# Nanobody variants against an enoyl-CoA hydratase/isomerase family protein

The target is an enoyl-CoA hydratase/isomerase family protein from Betaproteobacteria.

Target sequence: MDYPTMSAELVTVQKFSTHTELSLNRGDKANALSAELVDALTNAVDAAHQDGTQLLSIRGAGKNFCAGFDLSSLDRETDETLIERLRRAECLLQSIYHAPFATVALIQGGAYGAGFDIAMACDYRIAAPESRFRMPGWRMGLALGTRRTAARVGQETAFSFLRAAAVIDANSALASKFITEIADPVTWPRRLDEISSELNALPSGSYPRLKRILLNDTRTADLQDLLDSLRAEPLKPRMLRYVESKS

Starting nanobody, numbered sequentially rather than by an antibody scheme: QVQLQESGGGLVQPGGSLRLSCAASGFDFFFYSENWVRQAPGEGREWVSSIMQNSGNTYYADSVKGRFTIARDNVKNTLYLLMDSLKSDDTAVYYCARAGYAYGRNLEFFDSWGQGTQVTVSS

Folding the sequences together gives this model.
Amino acid sequence: MDYPTMSAELVTVQKFSTHTELSLNRGDKANALSAELVDALTNAVDAAHQDGTQLLSIRGAGKNFCAGFDLSSLDRETDETLIERLRRAECLLQSIYHAPFATVALIQGGAYGAGFDIAMACDYRIAAPESRFRMPGWRMGLALGTRRTAARVGQETAFSFLRAAAVIDANSALASKFITEIADPVTWPRRLDEISSELNALPSGSYPRLKRILLNDTRTADLQDLLDSLRAEPLKPRMLRYVESKS
Amino acid sequence: QVQLQESGGGLVQPGGSLRLSCAASGFDFFFYSENWVRQAPGEGREWVSSIMQNSGNTYYADSVKGRFTIARDNVKNTLYLLMDSLKSDDTAVYYCARAGYAYGRNLEFFDSWGQGTQVTVSS
């Protein structure tokens, strides 16, 4: 099998004149984050860090943006394999959040769990009108993405959203700053062109410097909080109880 | 306090090999990309190689591809540069550097630097 692009089977990479676009390509599984999909996306984001990318968009193929952490193989996992998968997910989220270029989440359908966290890691969050958002991770006691969510929406909004684990729609997400705009997908290419033009109006190197000033570097604390939450009690049983409670 | 300390430099004949080490302390080595940068006499600093924190993927300047290998040991918190087939053009002070907030090859965003170790390639 010939793969002329990096990890093209699970993540497709398209290079446009104005940006690079990464598309999660497990639409038949709602783009759920298997270990392999996390690795493929990590490799694609790493390449963007090295190839002069100025603007990176992330989207999902099919109906949903990303349904979150893939729990379909939970019966074959151990605490150790689950912890490693979540650790790698945290590292991916940090790489997106602290990227030295602009990042855009293009969201249709559901953005749930770790999929919600991918969106929160992006500088721009452009959502279709029918999009839905939920972060149920605290139902399993998982600290993934918590401080970054608060950085986007404020502490009280993050408290309310995370402890309720409720589904919110695009209008509520916009009002609370979980997303930066609502836009029909047909207009997304134009919006990316507009964002690219805004960035090009800045002196070279200014946007990464702006991000460094505005975004607190809490990477060490973020990872440690996640790992503490994963090790507080046996992880696999917590995830099994969560999965069974949803059936 | 972030500290980076290079070692392993020296005098070597053309075609020879050296291994540079960089001991890191005061930060979680895991969270940052690590880099080698060199400065030849009378010249500016030139990026040589990077290893990415997340993937462990490695990247090299065209001038050293196929001859140099970057590696890290997370247990020892140590970065390495294995240099093979050395040429007189490789003569430089070699620095290890941490990419701070922003990743990539842009030296402006490297926030911590070692003191450097001299590599001299001459017959």

All structures and effects described here come from computational prediction, and none is measured.

## 1. What does M52R do to the starting nanobody?

It ranks worse, so the start remains the working design. In the binder's CDR2, Met52 lies against target Asp46, His49 and Gln50. With arginine, the complex cannot be modelled reliably, which suggests that a long, charged side chain fits poorly despite the nearby aspartate.

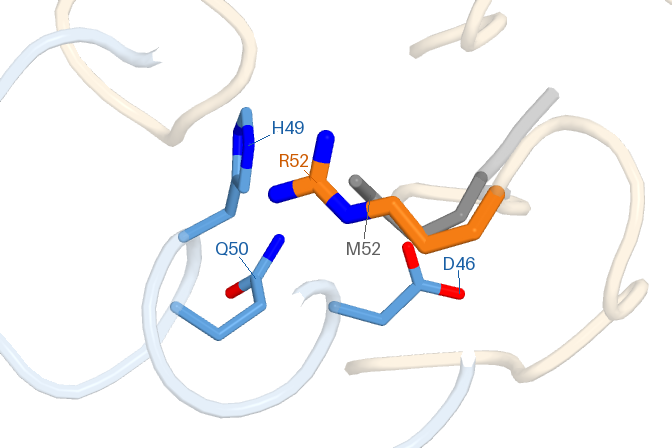
M52R beside target Asp46, His49 and Gln50, with the old side chain gray, the new one orange and target residues blue. These views use one predicted model apiece and draw its polar contacts as dashes; the text counts only contacts that most of the models share.

## 2. How does Y101G fare in CDR3?

The mutation is predicted to be harmless, but brings no gain and is not kept. Binder Tyr101 hydrogen-bonds to target His98 and also touches Lys211, Arg212 and Leu215, whereas glycine only grazes target His49 and Pro100. The ring apparently contributes less than its contacts suggest.

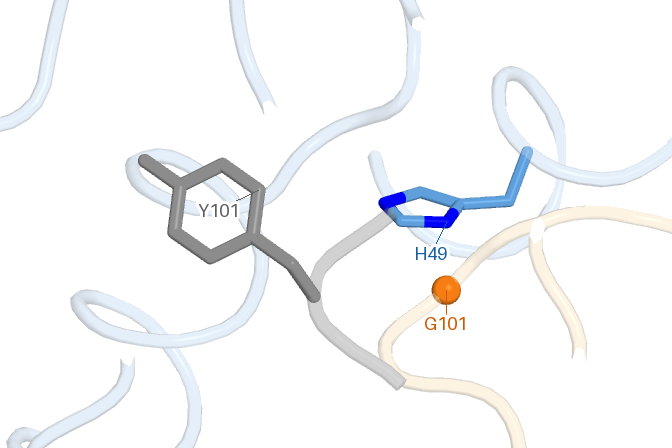
Y101G near target His49, with the old binder laid onto the new pose.

## 3. What happens with Q53D in CDR2?

This variant scores below the working design and is dropped. Binder Gln53 has no stable target contact, and the aspartate variant's placement is uncertain, so contacts do not explain the result.

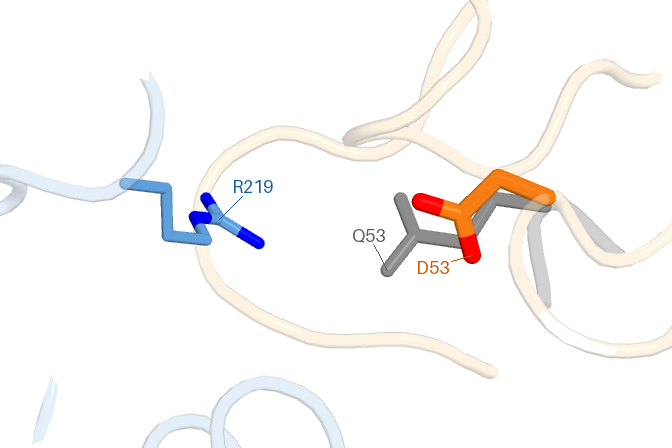
Q53D shown with target Arg219.

## 4. What is the effect of N54F?

It is predicted to improve binding and becomes the working design. In CDR2, Asn54 hydrogen-bonds to target Ser95 and the backbone of Cys91. Phenylalanine gives up those bonds and rests against target Cys91 and Gln94, while binder Asn57 gains a hydrogen bond to target Asp46. A broad ring may cover this helical surface better than a small amide.

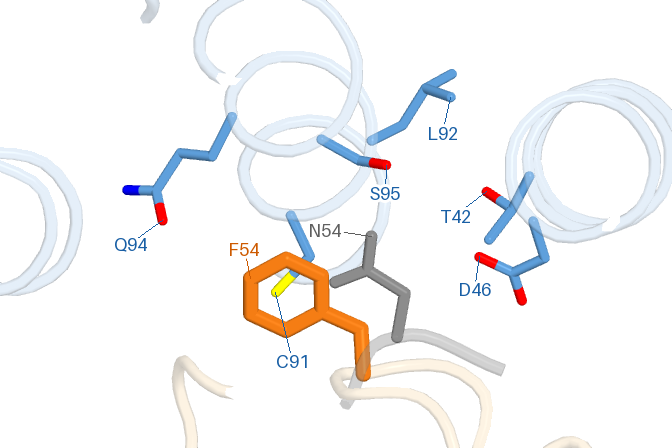
N54F among target residues including Cys91, Gln94 and Ser95.

## 5. How does E34M + A102G compare?

The pair ranks far better, and both mutations are carried forward. In CDR3, Ala102 only brushes target His49, Gln50 and Pro100, whereas Gly102 makes a backbone hydrogen bond to that histidine. Binder Tyr101 also gains contact with target Arg209.

Losing the methyl group may let the loop settle closer. CDR1 position 34 has no lasting target contact before or after, though removing its charge could help indirectly. Neither mutation is tested alone.

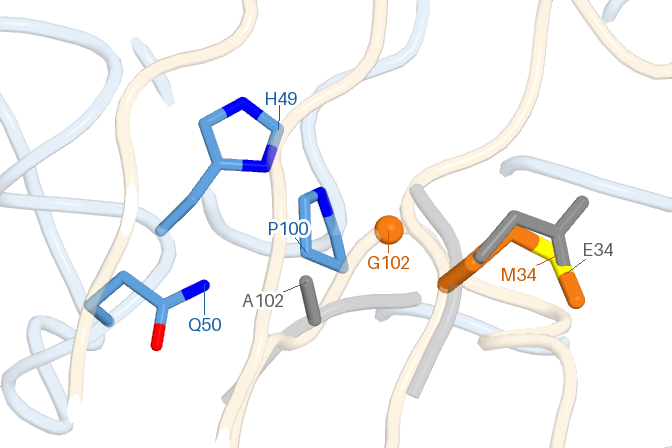
E34M + A102G with target His49, Gln50 and Pro100.

## 6. What follows from M52R + N57H?

The variant scores far below the working design and is discarded. Binder Met52 sits against target Asp46, His49 and Gln50, and binder Asn57 hydrogen-bonds to target Asn43 and Asp46. Once both change, no dependable binding arrangement emerges. This agrees with M52R alone, but leaves the histidine's share unknown.

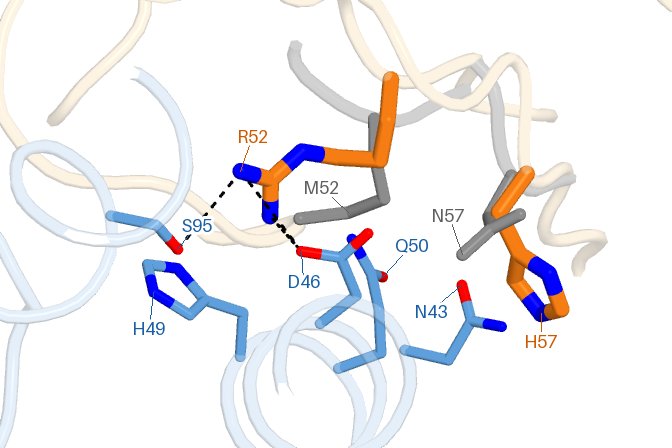
M52R + N57H near target Asn43, Asp46, His49 and Gln50.

## 7. What do the aromatic swaps F54Y + Y59F + Y103W do?

Together they are predicted to be helpful, and all enter the working design. Binder Tyr54 keeps the contacts with target Cys91 and Gln94, adding contact with Ser95 and a hydrogen bond to Gln94. Binder Phe59 touches target Asp46 and Ala47 as well as Gln50. In CDR3, Trp103 stays against target Gly52 but trades Pro100 for Thr53 and Gln54. Wider coverage or the new hydrogen bond could account for the gain.

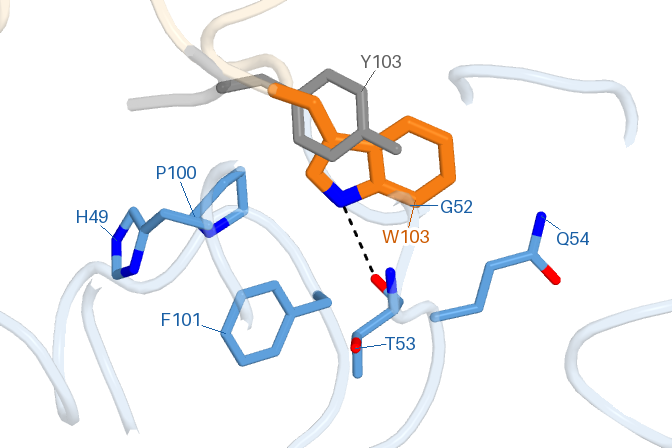
Y103W beside target Gly52, Thr53, Gln54 and Pro100.

## 8. What does M52S change?

The nanobody is predicted to bind far more weakly, so methionine stays. Serine hydrogen-bonds to target Asp46 but loses methionine's fit across Asp46, His49 and Gln50. Binder Trp103 also loses contact with target Gly52. Although this patch is polar, it seems to favor a long, nonpolar chain over a short hydrogen-bond donor.

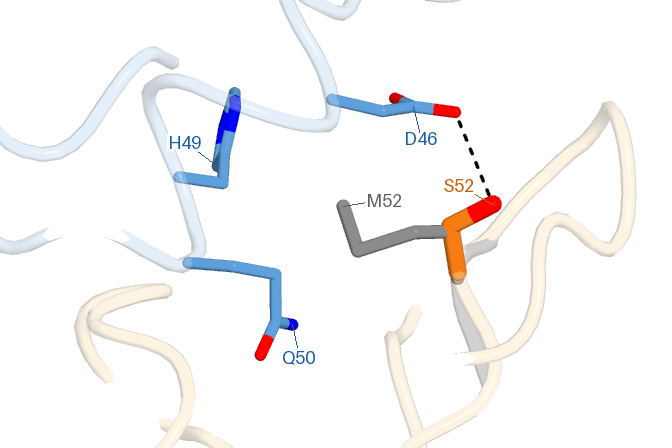
M52S with target Asp46, His49 and Gln50.

## 9. Where does F31S + Y101Q rank?

It ranks far worse and is set aside. In CDR1, Phe31 lies against target Arg219, Thr220 and Leu223, with a backbone hydrogen bond to Arg219, and serine holds none of these. Binder position 101 keeps target Arg212 but exchanges Pro208 and Arg209 for a hydrogen bond to His98. The whole nanobody shifts, altering other contacts. Losing the Phe31 ring is a plausible cause, though it is not isolated.

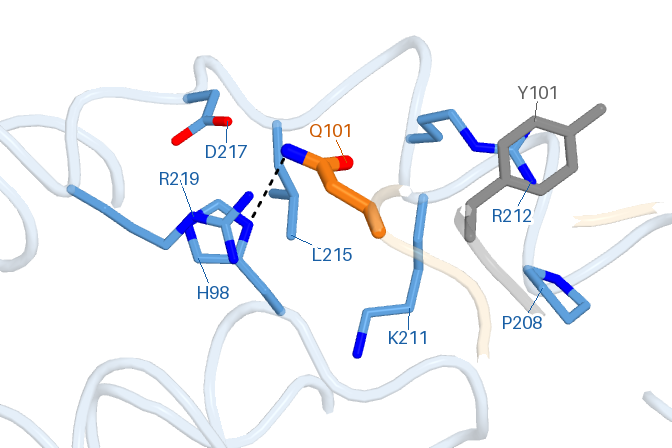
Y101Q among target residues including His98, Pro208 and Arg212.

## 10. How does F31N + Y101L + W103Y perform?

The combination is predicted to impair binding and is not kept. Binder Asn31 retains target Arg219 and hydrogen-bonds to Thr220, but loses Leu223. Binder Leu101 gives up target Pro208 and the hydrogen bond to Arg209. Binder Tyr103 stays on tryptophan's patch, bonding to the backbone of target Thr53. The new polar bonds may not repay the lost nonpolar contact.

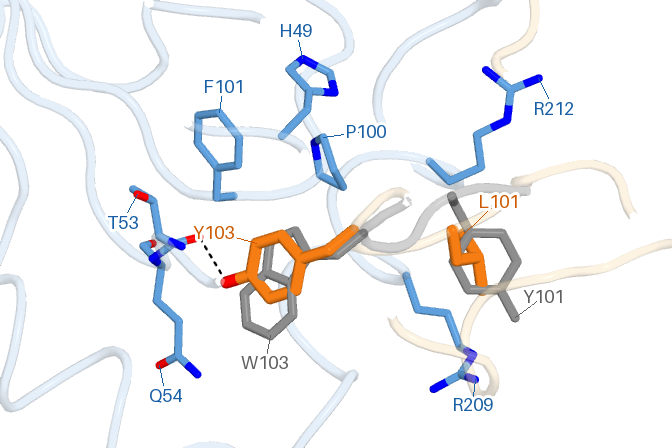
Y101L + W103Y near target Thr53, Gln54, Arg209 and Arg212.

## 11. What comes of F29I + F59Y + Y101G + W103Y?

This variant scores above the working design and replaces it. Binder Gly101 trades tyrosine's contacts for a backbone hydrogen bond to target Arg212. Binder Tyr103 keeps target Gln54 but meets Phe101 and Pro208 in place of Gly52 and Thr53. Glycine may give CDR3 room to rearrange, although the credit cannot be divided.

Binder Tyr59 touches only target Gln50, and position 29 still has no steady contact. Elsewhere, binder Arg105 gains a hydrogen bond to target Gln50, and binder Asp28 loses one to target Thr220.

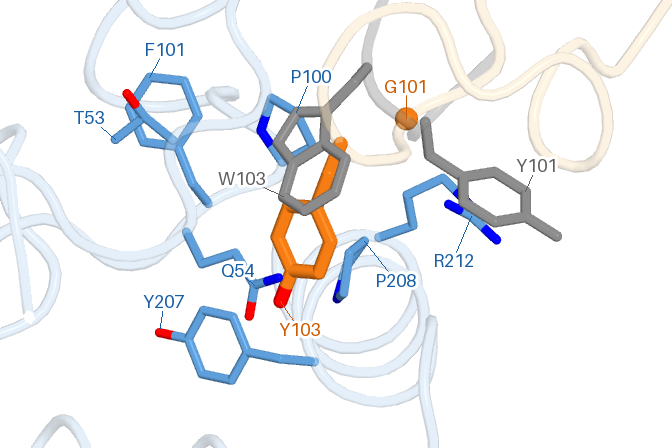
Y101G + W103Y with target Gln54, Phe101, Pro208 and Arg212.

## 12. What about F30I + S55K + F109E?

The set is predicted to be very harmful and is dropped. Binder Phe30 and Phe109 touch target Cys91 and Gly205 respectively, while their replacements find no stable partner. Binder Lys55 exchanges serine's hydrogen bond to target Asp46 for a salt bridge to Asp39, contact with Thr42 and a hydrogen bond to Asn43. These additions apparently fail to offset the losses.

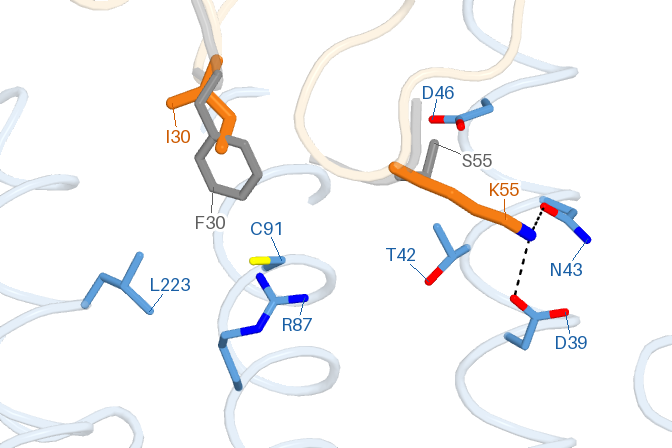
F30I + S55K near target Asp39, Asn43, Asp46 and Cys91.

## 13. How does the design respond to Q53E + Y54G + G104P?

It ranks far worse, so nothing is carried forward. In the working design, Gln53 hydrogen-bonds to target His49, binder Tyr54 covers target Cys91, Gln94 and Ser95, and binder Gly104 skims target residues 49 to 52. The variant cannot be placed with confidence. Added charge, a missing ring and a stiffer CDR3 are all possible causes.

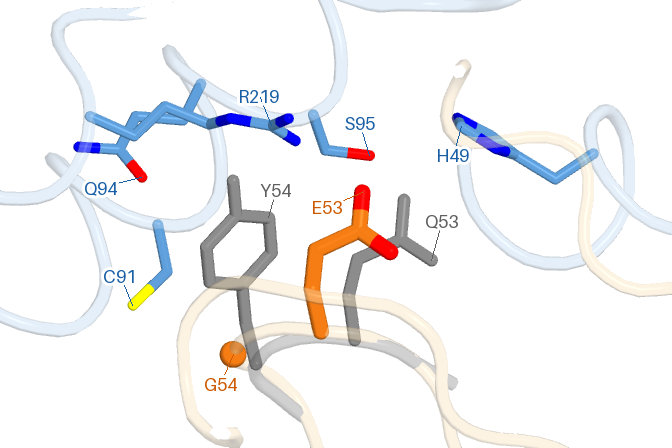
Q53E + Y54G with target His49, Cys91, Gln94 and Ser95.

## 14. What results from F31Y + S50H + M52L + Y54F?

This variant is predicted to bind much more weakly and is not adopted. Binder Leu52 keeps target Asp46 but loses His49 and Gln50, and binder Phe54 lacks the hydrogen bond to target Gln94. Binder Tyr31 preserves phenylalanine's contacts, and binder His50, like serine, only grazes target Gln50.

Elsewhere, hydrogen bonds to target Arg219 and Asn43 and contact with Gln54 disappear, while a salt bridge to Arg209 forms. Leucine's shorter, branched shape may contribute to the decline.

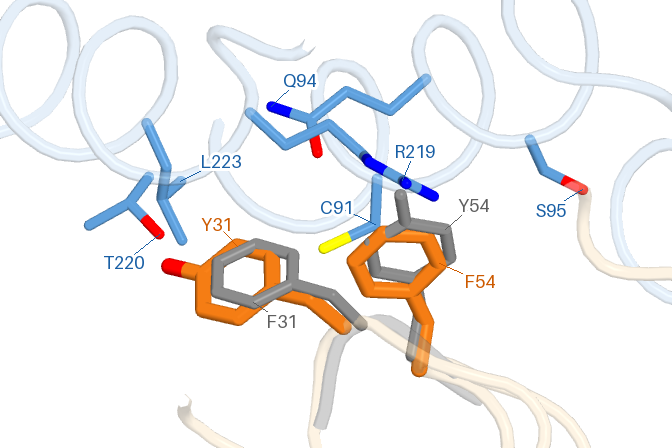
F31Y + Y54F beside target Cys91, Gln94, Arg219 and Leu223.

## 15. What does Y54F + G100S + G101L do?

It scores below the working design, which stays unchanged. Binder Gly100 and Gly101 both make backbone hydrogen bonds to target Arg212. Serine has no lasting contact, while leucine leans on target His98, Arg212, Asp217 and Arg219. Binder Tyr103 moves from target Gln54 and Phe101 to Pro100, and binder Phe54 again lacks the bond to target Gln94. The lost hydrogen bonds may outweigh the added contact.

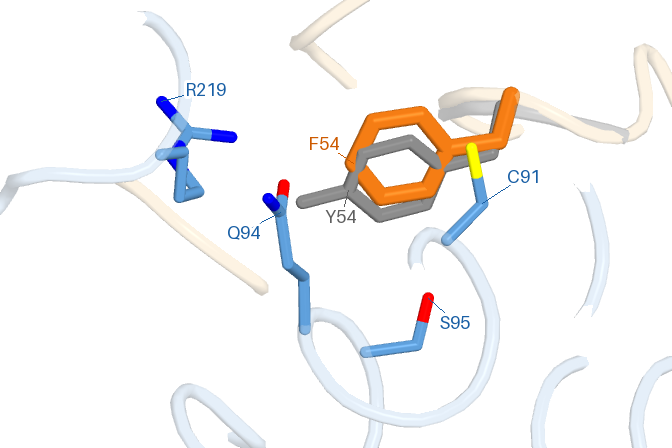
Y54F with target Cys91, Gln94, Ser95 and Arg219.

## What does this target want from a binder?

Variant 11 is the best overall and ranks far better than the start. It carries F29I + E34M + N54Y + Y101G + A102G, and its interface is predicted with confidence.

Final sequence: QVQLQESGGGLVQPGGSLRLSCAASGFDIFFYSMNWVRQAPGEGREWVSSIMQYSGNTYYADSVKGRFTIARDNVKNTLYLLMDSLKSDDTAVYYCARAGGGYGRNLEFFDSWGQGTQVTVSS

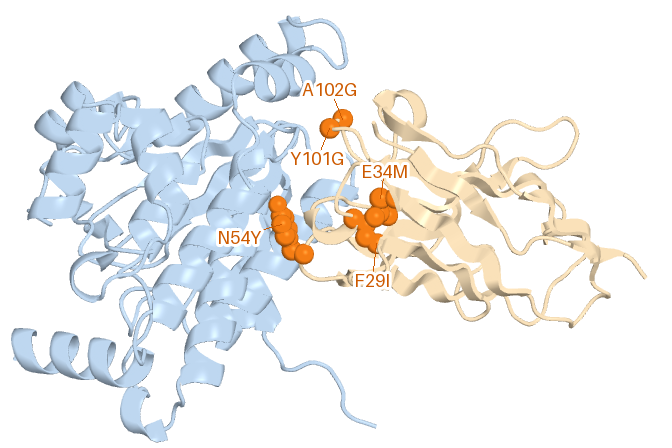
The whole final complex, with the target pale blue, the binder pale orange and side chains that differ from the start as orange spheres.

The clearest evidence lies in CDR2. The predictions favor methionine at binder position 52, spanning target Asp46, His49 and Gln50, and an aromatic ring at 54 against target Cys91 and Gln94. Tyrosine there adds a hydrogen bond, though its edge over phenylalanine is never isolated. Nearby, the binder's neutral polar Gln53, Ser55 and Asn57 bond to the target helix bearing Asn43, Asp46 and His49.

Less certainly, since the evidence comes from combined mutations, the predictions favor phenylalanine at binder position 31 against target Arg219, Thr220 and Leu223, along with rings at binder positions 30, 103 and 109 and methionine at 34. They also favor glycines at binder positions 100 to 102, where the backbone reaches target Arg212.

They argue against arginine or serine at binder position 52 and aspartate at 53, and more tentatively against leucine at 52 or small polar residues at 31. An added hydrogen bond or salt bridge does not rescue the variants that give up binder Met52 or Phe31.